# Designing a minibinder for a molybdenum cofactor carrier

The target is the molybdenum cofactor carrier from Synechococcales.

Target sequence: MSTGIPLLVGAGPLPELRMREACTALADCWGLDLSHICEGESPLKLLSDSAAQQGLVRLSGDAARQRPEGGSWLDALADWRHPLLLLVAGEPDGSVAGSAAAYTALCHQLGAPLIGLVQIGAQWNRLQRRRDGLPWIGWIPAAGTPERELALNHLVQHLSQRTVTAAATGAATPRP

Starting binder: SEFERADRALQVFLLLFFENGDEEGLQAYLSGALGYFKKKAEESTDPEEKEKAEKFYEKLKRVFQQYILN

Computed backbone of the complex, before any changes:
């Protein structure tokens, strides 16, 4: 089943420079424009605007933080059924922070449409990622990593198979 | 030649991967070799050496895609 282009969301707040660099690399490889929105901005301006949803958007800050207007960004994504991709910083020892599992569970509990998780940086360990029991779909290596293009192409292939643009669909598919 | 030595090293890391599950060793080898042979393929002025580097680089990519990324 295909979905729209996902919102790029950290599994907890990520360092701005690392997140921006990784999201830029993904957008460039995928051939999409990248834009930025902060957690303090209203979700309605993005989620109710179909033109804004034609490229990649990265959300800075903490998507799980409760907003003064009510609910978190994750709640809004659930309400609007807007897909998201969780970005997780890899650790030097090959592990990932427990927030990966926590945010995955939160997305499922809230009904936010989670496409999957992507590791940013560090070394990719396929066996450990499979043992995590999480819906990993790829890895964005650090800049300068020799295998970066290969990993990005692999990730984009998976994302492209799962997503469609408005230009690609032509017509709505009836579903219950 | 360096291509023969590199291929022999690759076979050792593949053996350790299949027999012992040493994914970390295979990935570390592939990361270094991918970088080195991509650069050699791009920068070599000897057409025979360039073609060998390109072919070995393509082999390294297939191994990485199959056993590390997939």
């Amino acid at each position: 089943m295909s979905t729209g282009i996902p919102l790029l969301v950290g599994a907890g707040p990520l360092p701005e420079l690392r997140m921006r660099e990784a999201c830029t690399a993904l957008a460039d490889c995928w051939g999409l424009d990248l834009s930025h929105i902060c957690e303090g901005e209203s979700p309605l301006k993005l989620l109710s605007d179909s033109a804004a949803q034609q490229g990649l958007v990265r959300l800075s800050g903490d998507a799980a933080r409760q907003r003064p207007e009510g609910g978190s960004w994750l709640d809004a994504l659930a309400d609007w059924r807007h897909p998201l991709l969780l970005l997780v910083a890899g650790e030097p020892d090959g592990s990932v922070a427990g927030s990966a599992a926590a945010y995955t569970a939160l997305c499922h509990q809230l009904g936010a449409p989670l496409i999957g998780l992507v590791q940013i940086g560090a070394q990719w360990n396929r066996l450990q990622r499979r043992r995590d029991g999480l819906p990993w779909i790829g890895w964005i290596p650090a800049a300068g990593t020799p295998e970066r293009e290969l990993a990005l192409n692999h990730l984009v292939q998976h994302l492209s198979q799962r997503t469609v643009t408005a230009a690609a669909t032509g017509a709505a598919t009836p579903r219950p | 030649s360096e291509f023969e030595r590199a291929d022999r090293a690759l076979q050792v890391f593949l053996l350790l991967f299949f027999e012992n599950g040493d994914e970390e060793g295979l990935q570390a080898y592939l990361s270094g070799a991918l970088g080195y042979f991509k650069k050699k393929a791009e920068e070599s002025t000897d057409p025979e050496e360039k073609e060998k580097a390109e072919k070995f680089y393509e082999k390294l990519k297939r191994v990485f895609q199959q056993y590390i990324l997939n």

All structures and binding outcomes here are computed predictions, not laboratory measurements.

## Helix 2 and the binder's tail

The binder's Glu23 rests against target Asn125 and Arg126 and hydrogen-bonds to the backbone of Arg126 and Leu127. Its Asn70 grazes target Arg126, Arg130 and His154. Is the target predicted to be bound less tightly after Glu23Val and Asn70Val?

Yes, less tightly, so the starting binder remains the working design. The mutant cannot be placed reliably on the target, and neither substitution can be blamed alone.

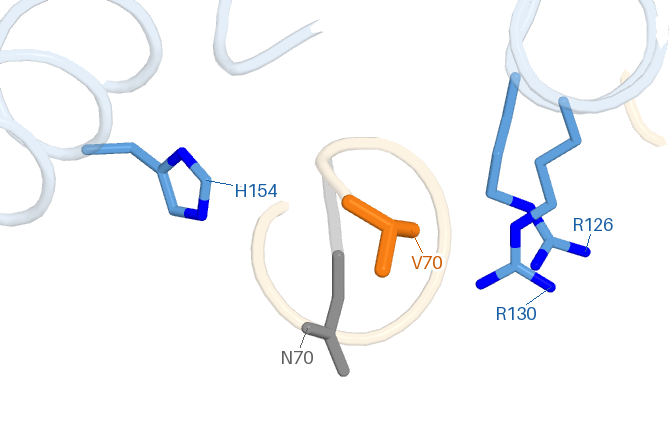
Asn70Val near target Arg126, Arg130 and His154, with the old side chain gray, the new one orange and target residues blue. Here and below, any dashes link polar atoms that lie close in one sampled model; the text counts only contacts that most of the models share.

Next to Glu23, the binder's Glu24 only brushes target Gln123. How does predicted binding shift, if at all, with Glu23Asn and Glu24Ala?

It shifts sharply upward, and this mutant becomes the working design. Asn23 keeps only the Asn125 contact, Ala24's backbone hydrogen-bonds to Gln123, and binder Phe64 and Leu69 gain packing against target Trp139. Shedding two negative charges may let the helices settle better.

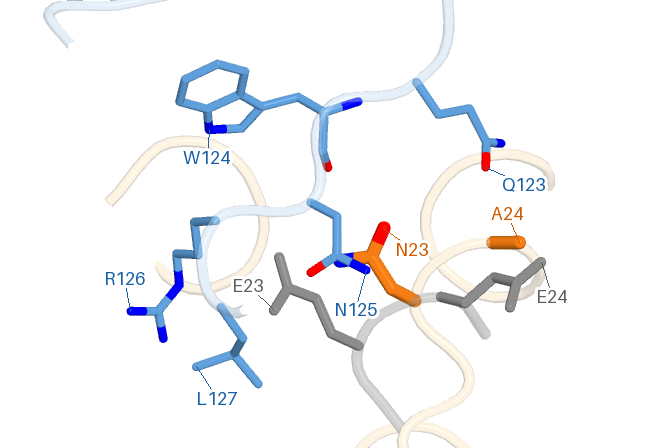
Glu23Asn and Glu24Ala beside the target stretch from Gln123 to Leu127.

Binder Lys38 forms a salt bridge with target Glu149, while Tyr57, on binder helix 3, makes no lasting target contact. Where does a mutant with Lys38Met and Tyr57Leu stand relative to the working design?

Far behind in predicted binding. Met38 lies against target Pro146, and both the salt bridge and Ala24's hydrogen bond disappear. Losing the charge pair plausibly hurts, though Leu57 could also affect the binder's fold.

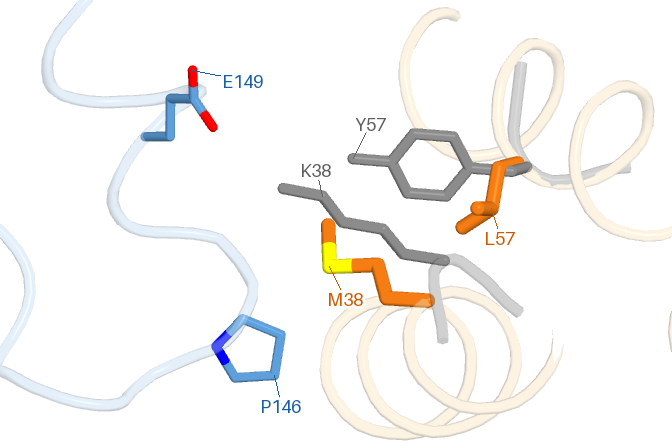
Lys38Met and Tyr57Leu, with target Pro146 and Glu149.

## Helix 3 and the interface margins

The backbone of binder Ile68 hydrogen-bonds to target Trp124. If Ile68Tyr is introduced, is binding predicted to drop?

Yes, steeply, and no dependable bound arrangement emerges. Tyrosine offers the same backbone atoms, so the likely difficulty is fitting its large, polar-tipped ring near target Trp124 and Trp139.

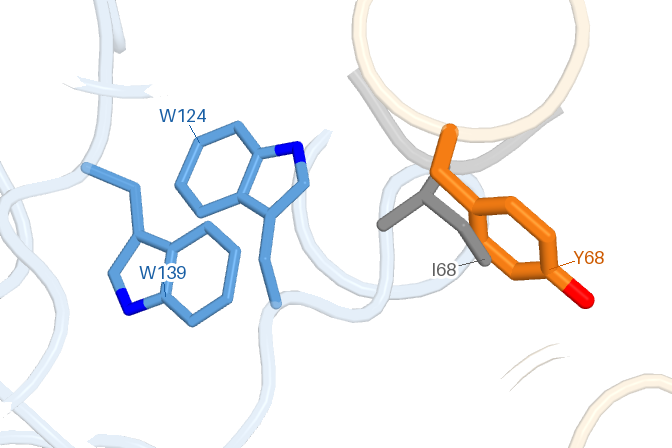
Ile68Tyr beside target Trp124 and Trp139.

Neither Asn20 on binder helix 1 nor Ala33 on helix 2 touches the target consistently. Would Asn20Lys with Ala33Gln be expected to raise or lower binding?

Lower it greatly, most likely. The mutant's placement is uncertain, and direct contacts do not explain the loss.

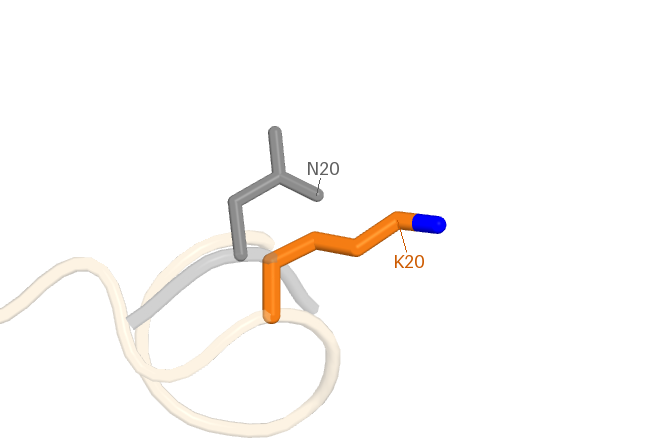
Asn20Lys, with no target residue close enough to draw.

Gln65, on binder helix 3, skims target Leu150. Does Gln65Thr leave predicted binding better or worse?

Better, and Thr65 joins the working design. It lightly touches target His154 as well as Leu150. A short, branched side chain may suit this edge, although such faint contacts explain little.

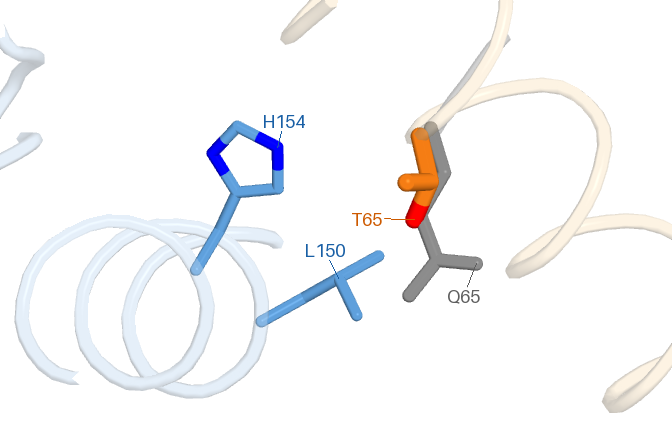
Gln65Thr near target Leu150 and His154.

## Around the target's Glu147 helix and Gln123 loop

Ser31, on binder helix 2, hydrogen-bonds to target Glu147. Will the modelled binding be less tight after Ser31Asp?

Yes, far less tight, with no convincing docked structure. Aspartate replaces a hydrogen-bond donor with a negative charge, which probably repels the glutamate.

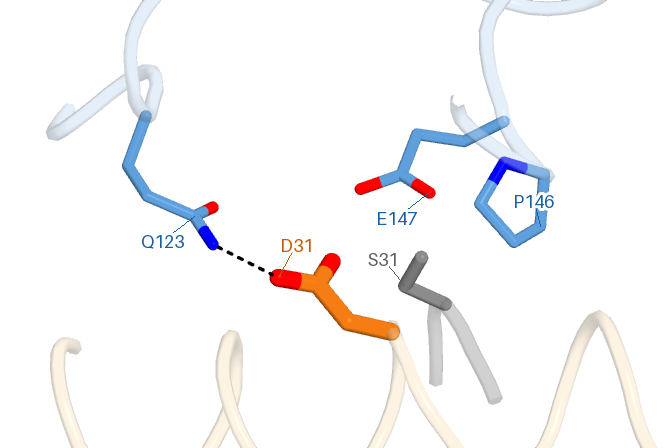
Ser31Asp with target Gln123, Pro146 and Glu147.

Binder Asn23 leans on target Asn125, and binder Thr65 grazes target Leu150 and His154. How does predicted binding shift, if at all, with Asn23Glu and Thr65Glu?

It shifts far downward. Glu23 recovers its original loop contacts, and Glu65 brushes only Leu150. The binder loses Ala24's hydrogen bond, Leu34's packing on target Glu147 and Phe64's on target Trp139. The regained hydrogen bonds may come at the expense of the overall fit, though either glutamate could be responsible.

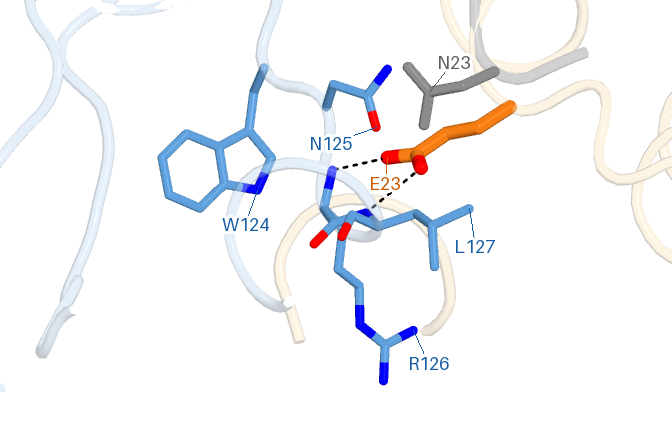
Asn23Glu beside target Trp124, Asn125, Arg126 and Leu127.

Gly35, on binder helix 2, just reaches target Pro146. Binder Asn70 now hydrogen-bonds to target His154 and, through its own backbone, to Arg126. Where do Gly35Ile and Asn70Asp put the mutant relative to the working design?

Far behind, by prediction, and without a trustworthy bound position. Isoleucine may crowd Pro146, while aspartate gives up an amide that may suit His154.

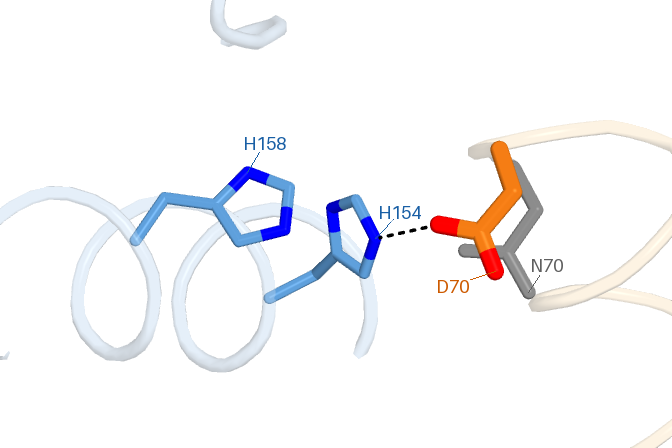
Asn70Asp near target His154 and His158.

Binder Gln27 sits against target Gln123 and hydrogen-bonds to Trp124's backbone, while the backbone of binder Tyr67 bonds to target Arg126. Suppose Gln27His and Tyr67Lys are introduced: is binding predicted to drop?

Yes, by a wide margin. His27 keeps Gln123, meets target Trp139 and bonds to Glu147 instead of Trp124. Lys67 retains the backbone bond. Binder Asn23 picks up a bond to Trp124's backbone, but Ala24 loses its bond to Gln123. The rearranged network may fit less well, or the tyrosine ring may be missed.

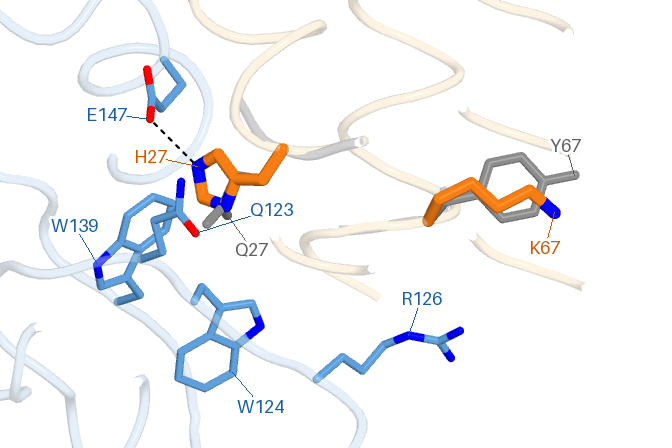
Gln27His and Tyr67Lys among target Gln123, Trp124, Arg126, Trp139 and Glu147.

## The Trp139 patch and its polar surroundings

Binder Phe64 packs against target Trp139, Glu147 and Leu150, and binder Leu69 against Trp139, Leu150, Ala151 and His154. Would Phe64Tyr with Leu69Phe be expected to raise or lower binding?

Lower it, most likely. Tyr64 gains a hydrogen bond to Glu147 but leaves Trp139, while Phe69 keeps leucine's partners. Binder Asn23 moves from target Asn125 to Leu127, and the bonds from Ala24 to Gln123 and Asn70 to His154 vanish. The added bulk may nudge the binder out of position.

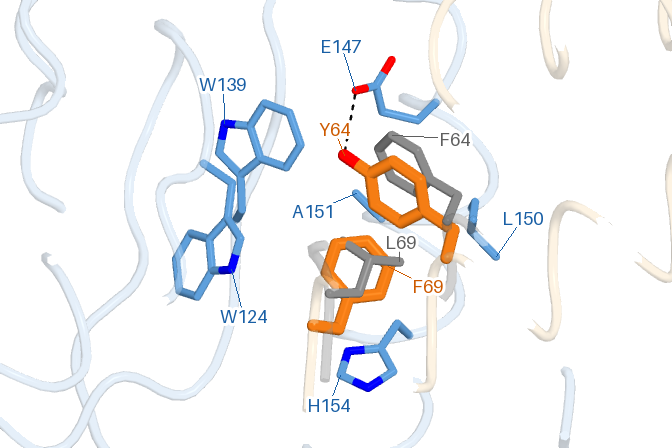
Phe64Tyr and Leu69Phe with target Trp124, Trp139, Glu147, Leu150, Ala151 and His154.

In the working design, Asn23 touches target Asn125, and Asn70 bonds to target Arg126 and His154. Do Asn23Leu and Asn70Glu leave predicted binding better or worse?

Much worse. Leu23 contacts target Leu127 instead. Glu70's backbone bonds to target Arg130, its His154 bond gives way to packing, and Ala24's bond is lost. The short amides seem to match this surface better, though their separate contributions are unknown.

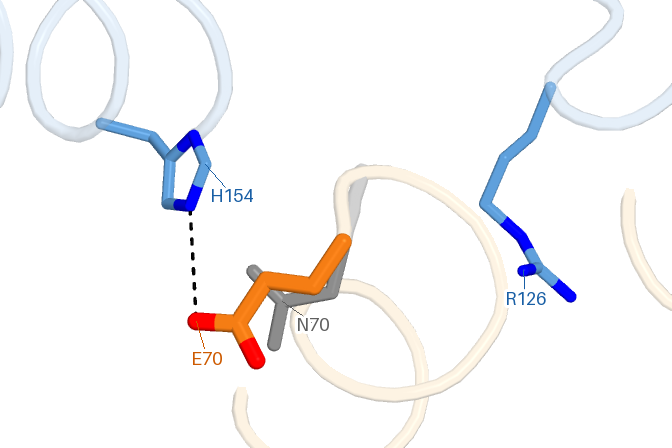
Asn70Glu near target Arg126 and His154.

On binder helix 2, Leu34 rests on target Glu147 and Gly35 skims target Pro146. Is the target expected to be held less tightly after Leu34Lys and Gly35Glu?

Yes, much less tightly, and no reliable complex is found. Lysine might in principle pair with Glu147, but lost nonpolar packing or crowding at position 35 could outweigh that.

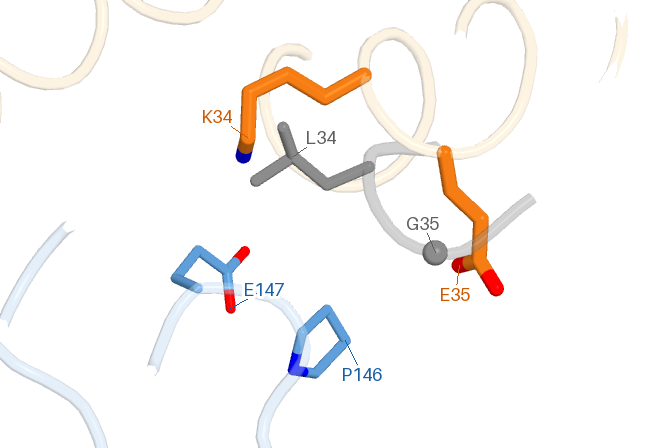
Leu34Lys and Gly35Glu beside target Pro146 and Glu147.

Binder Asn20 has no regular target partner, and Ala28, on helix 2, lightly touches target Gln123. How does predicted binding shift, if at all, with Asn20Lys and Ala28Ser?

It shifts upward, and both substitutions enter the working design. Ser28 hydrogen-bonds to Gln123, while Lys20 makes no steady contact. The new hydroxyl is a plausible cause, but is not tested alone. Lysine's acceptance here also casts suspicion on Ala33Gln in the earlier pairing.

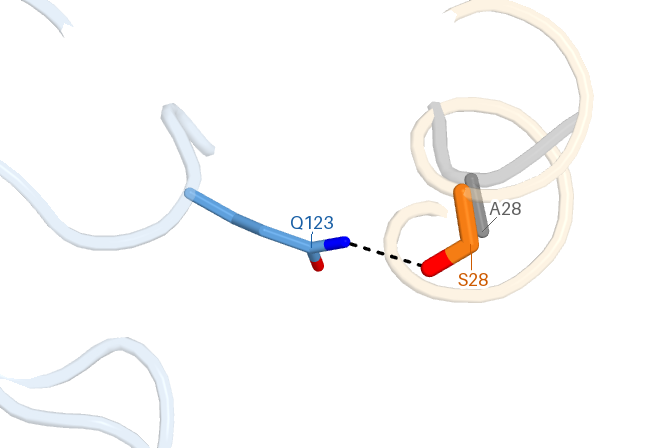
Ala28Ser beside target Gln123.

Binder Ser31 bonds to target Glu147, and binder Ile68 now packs against target Trp124 besides making its backbone bond. Where does a mutant with Ser31Thr and Ile68Val stand against the working design?

Far behind in predicted binding. Thr31 keeps its bond and adds packing on target Pro146 and Glu147, while Val68 keeps its bond but loses the Trp124 packing. Binder Asn23, Ala24 and Ser28 all lose their loop contacts. Adding one methyl group and removing another is apparently enough to disturb the fit.

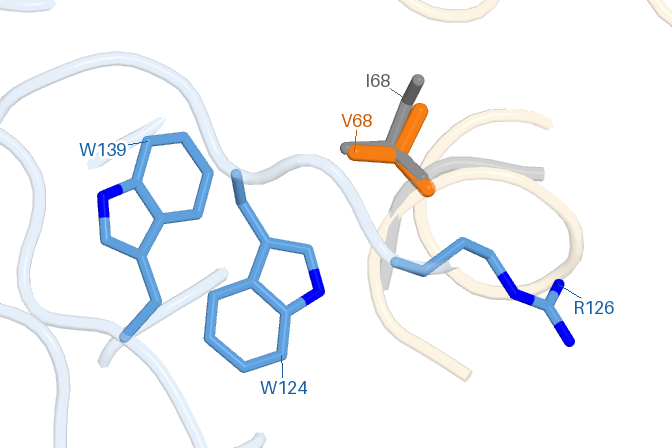
Ile68Val with target Trp124, Arg126 and Trp139.

Binder Ala24 and Ile68 bond through their backbones to target Gln123 and Trp124, respectively, and Ile68 also lies against that tryptophan. With Ala24Gln and Ile68Gln, is binding predicted to drop?

Yes, heavily, and the mutant has no well-defined place on the target. Polar glutamine probably replaces isoleucine's packing poorly, and a longer side chain at position 24 may also interfere.

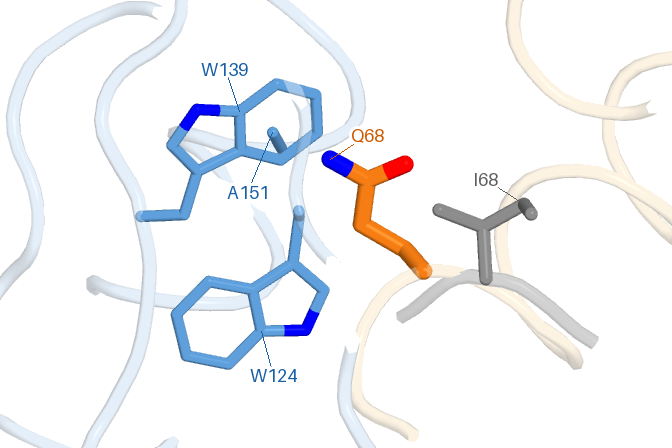
Ile68Gln, overlaid on the working design's pose, near target Trp124, Trp139 and Ala151.

## The whole interface

The best design overall carries Asn20Lys, Glu23Asn, Glu24Ala, Ala28Ser and Gln65Thr. It is predicted to bind far better than the starting binder, with a confidently modelled interface.

Final sequence: SEFERADRALQVFLLLFFEKGDNAGLQSYLSGALGYFKKKAEESTDPEEKEKAEKFYEKLKRVFTQYILN

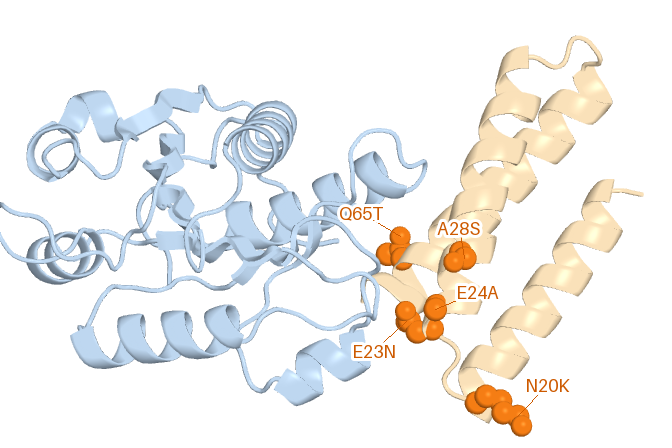
The final complex, with the target pale blue, the binder pale orange and side chains that differ from the start as orange spheres.

The predictions favor a nonpolar face on binder helix 3, with Phe64 and Leu69 against target Trp139 and Leu150, and Ile68 against target Trp124. On helix 2 they favor uncharged side chains facing the target's Gln123 loop: amides at 23 and 27, a small alanine at 24 and a hydroxyl at 28. Along the target's helix, they favor keeping binder Ser31 and Leu34 at Glu147, a positive Lys38 near Glu149, a compact Thr65 by Leu150, and Asn70 at His154.

They disfavor aspartate at binder position 31 and tyrosine at 68, each tested alone. Paired substitutions also warn, less conclusively, against acidic residues at 23, 65 and 70, bulk at 35, larger side chains at 64 and 69, and smaller or polar ones at 68. A new contact tends to help predicted binding only when the Gln123 hydrogen bonding and the tryptophan packing survive with it.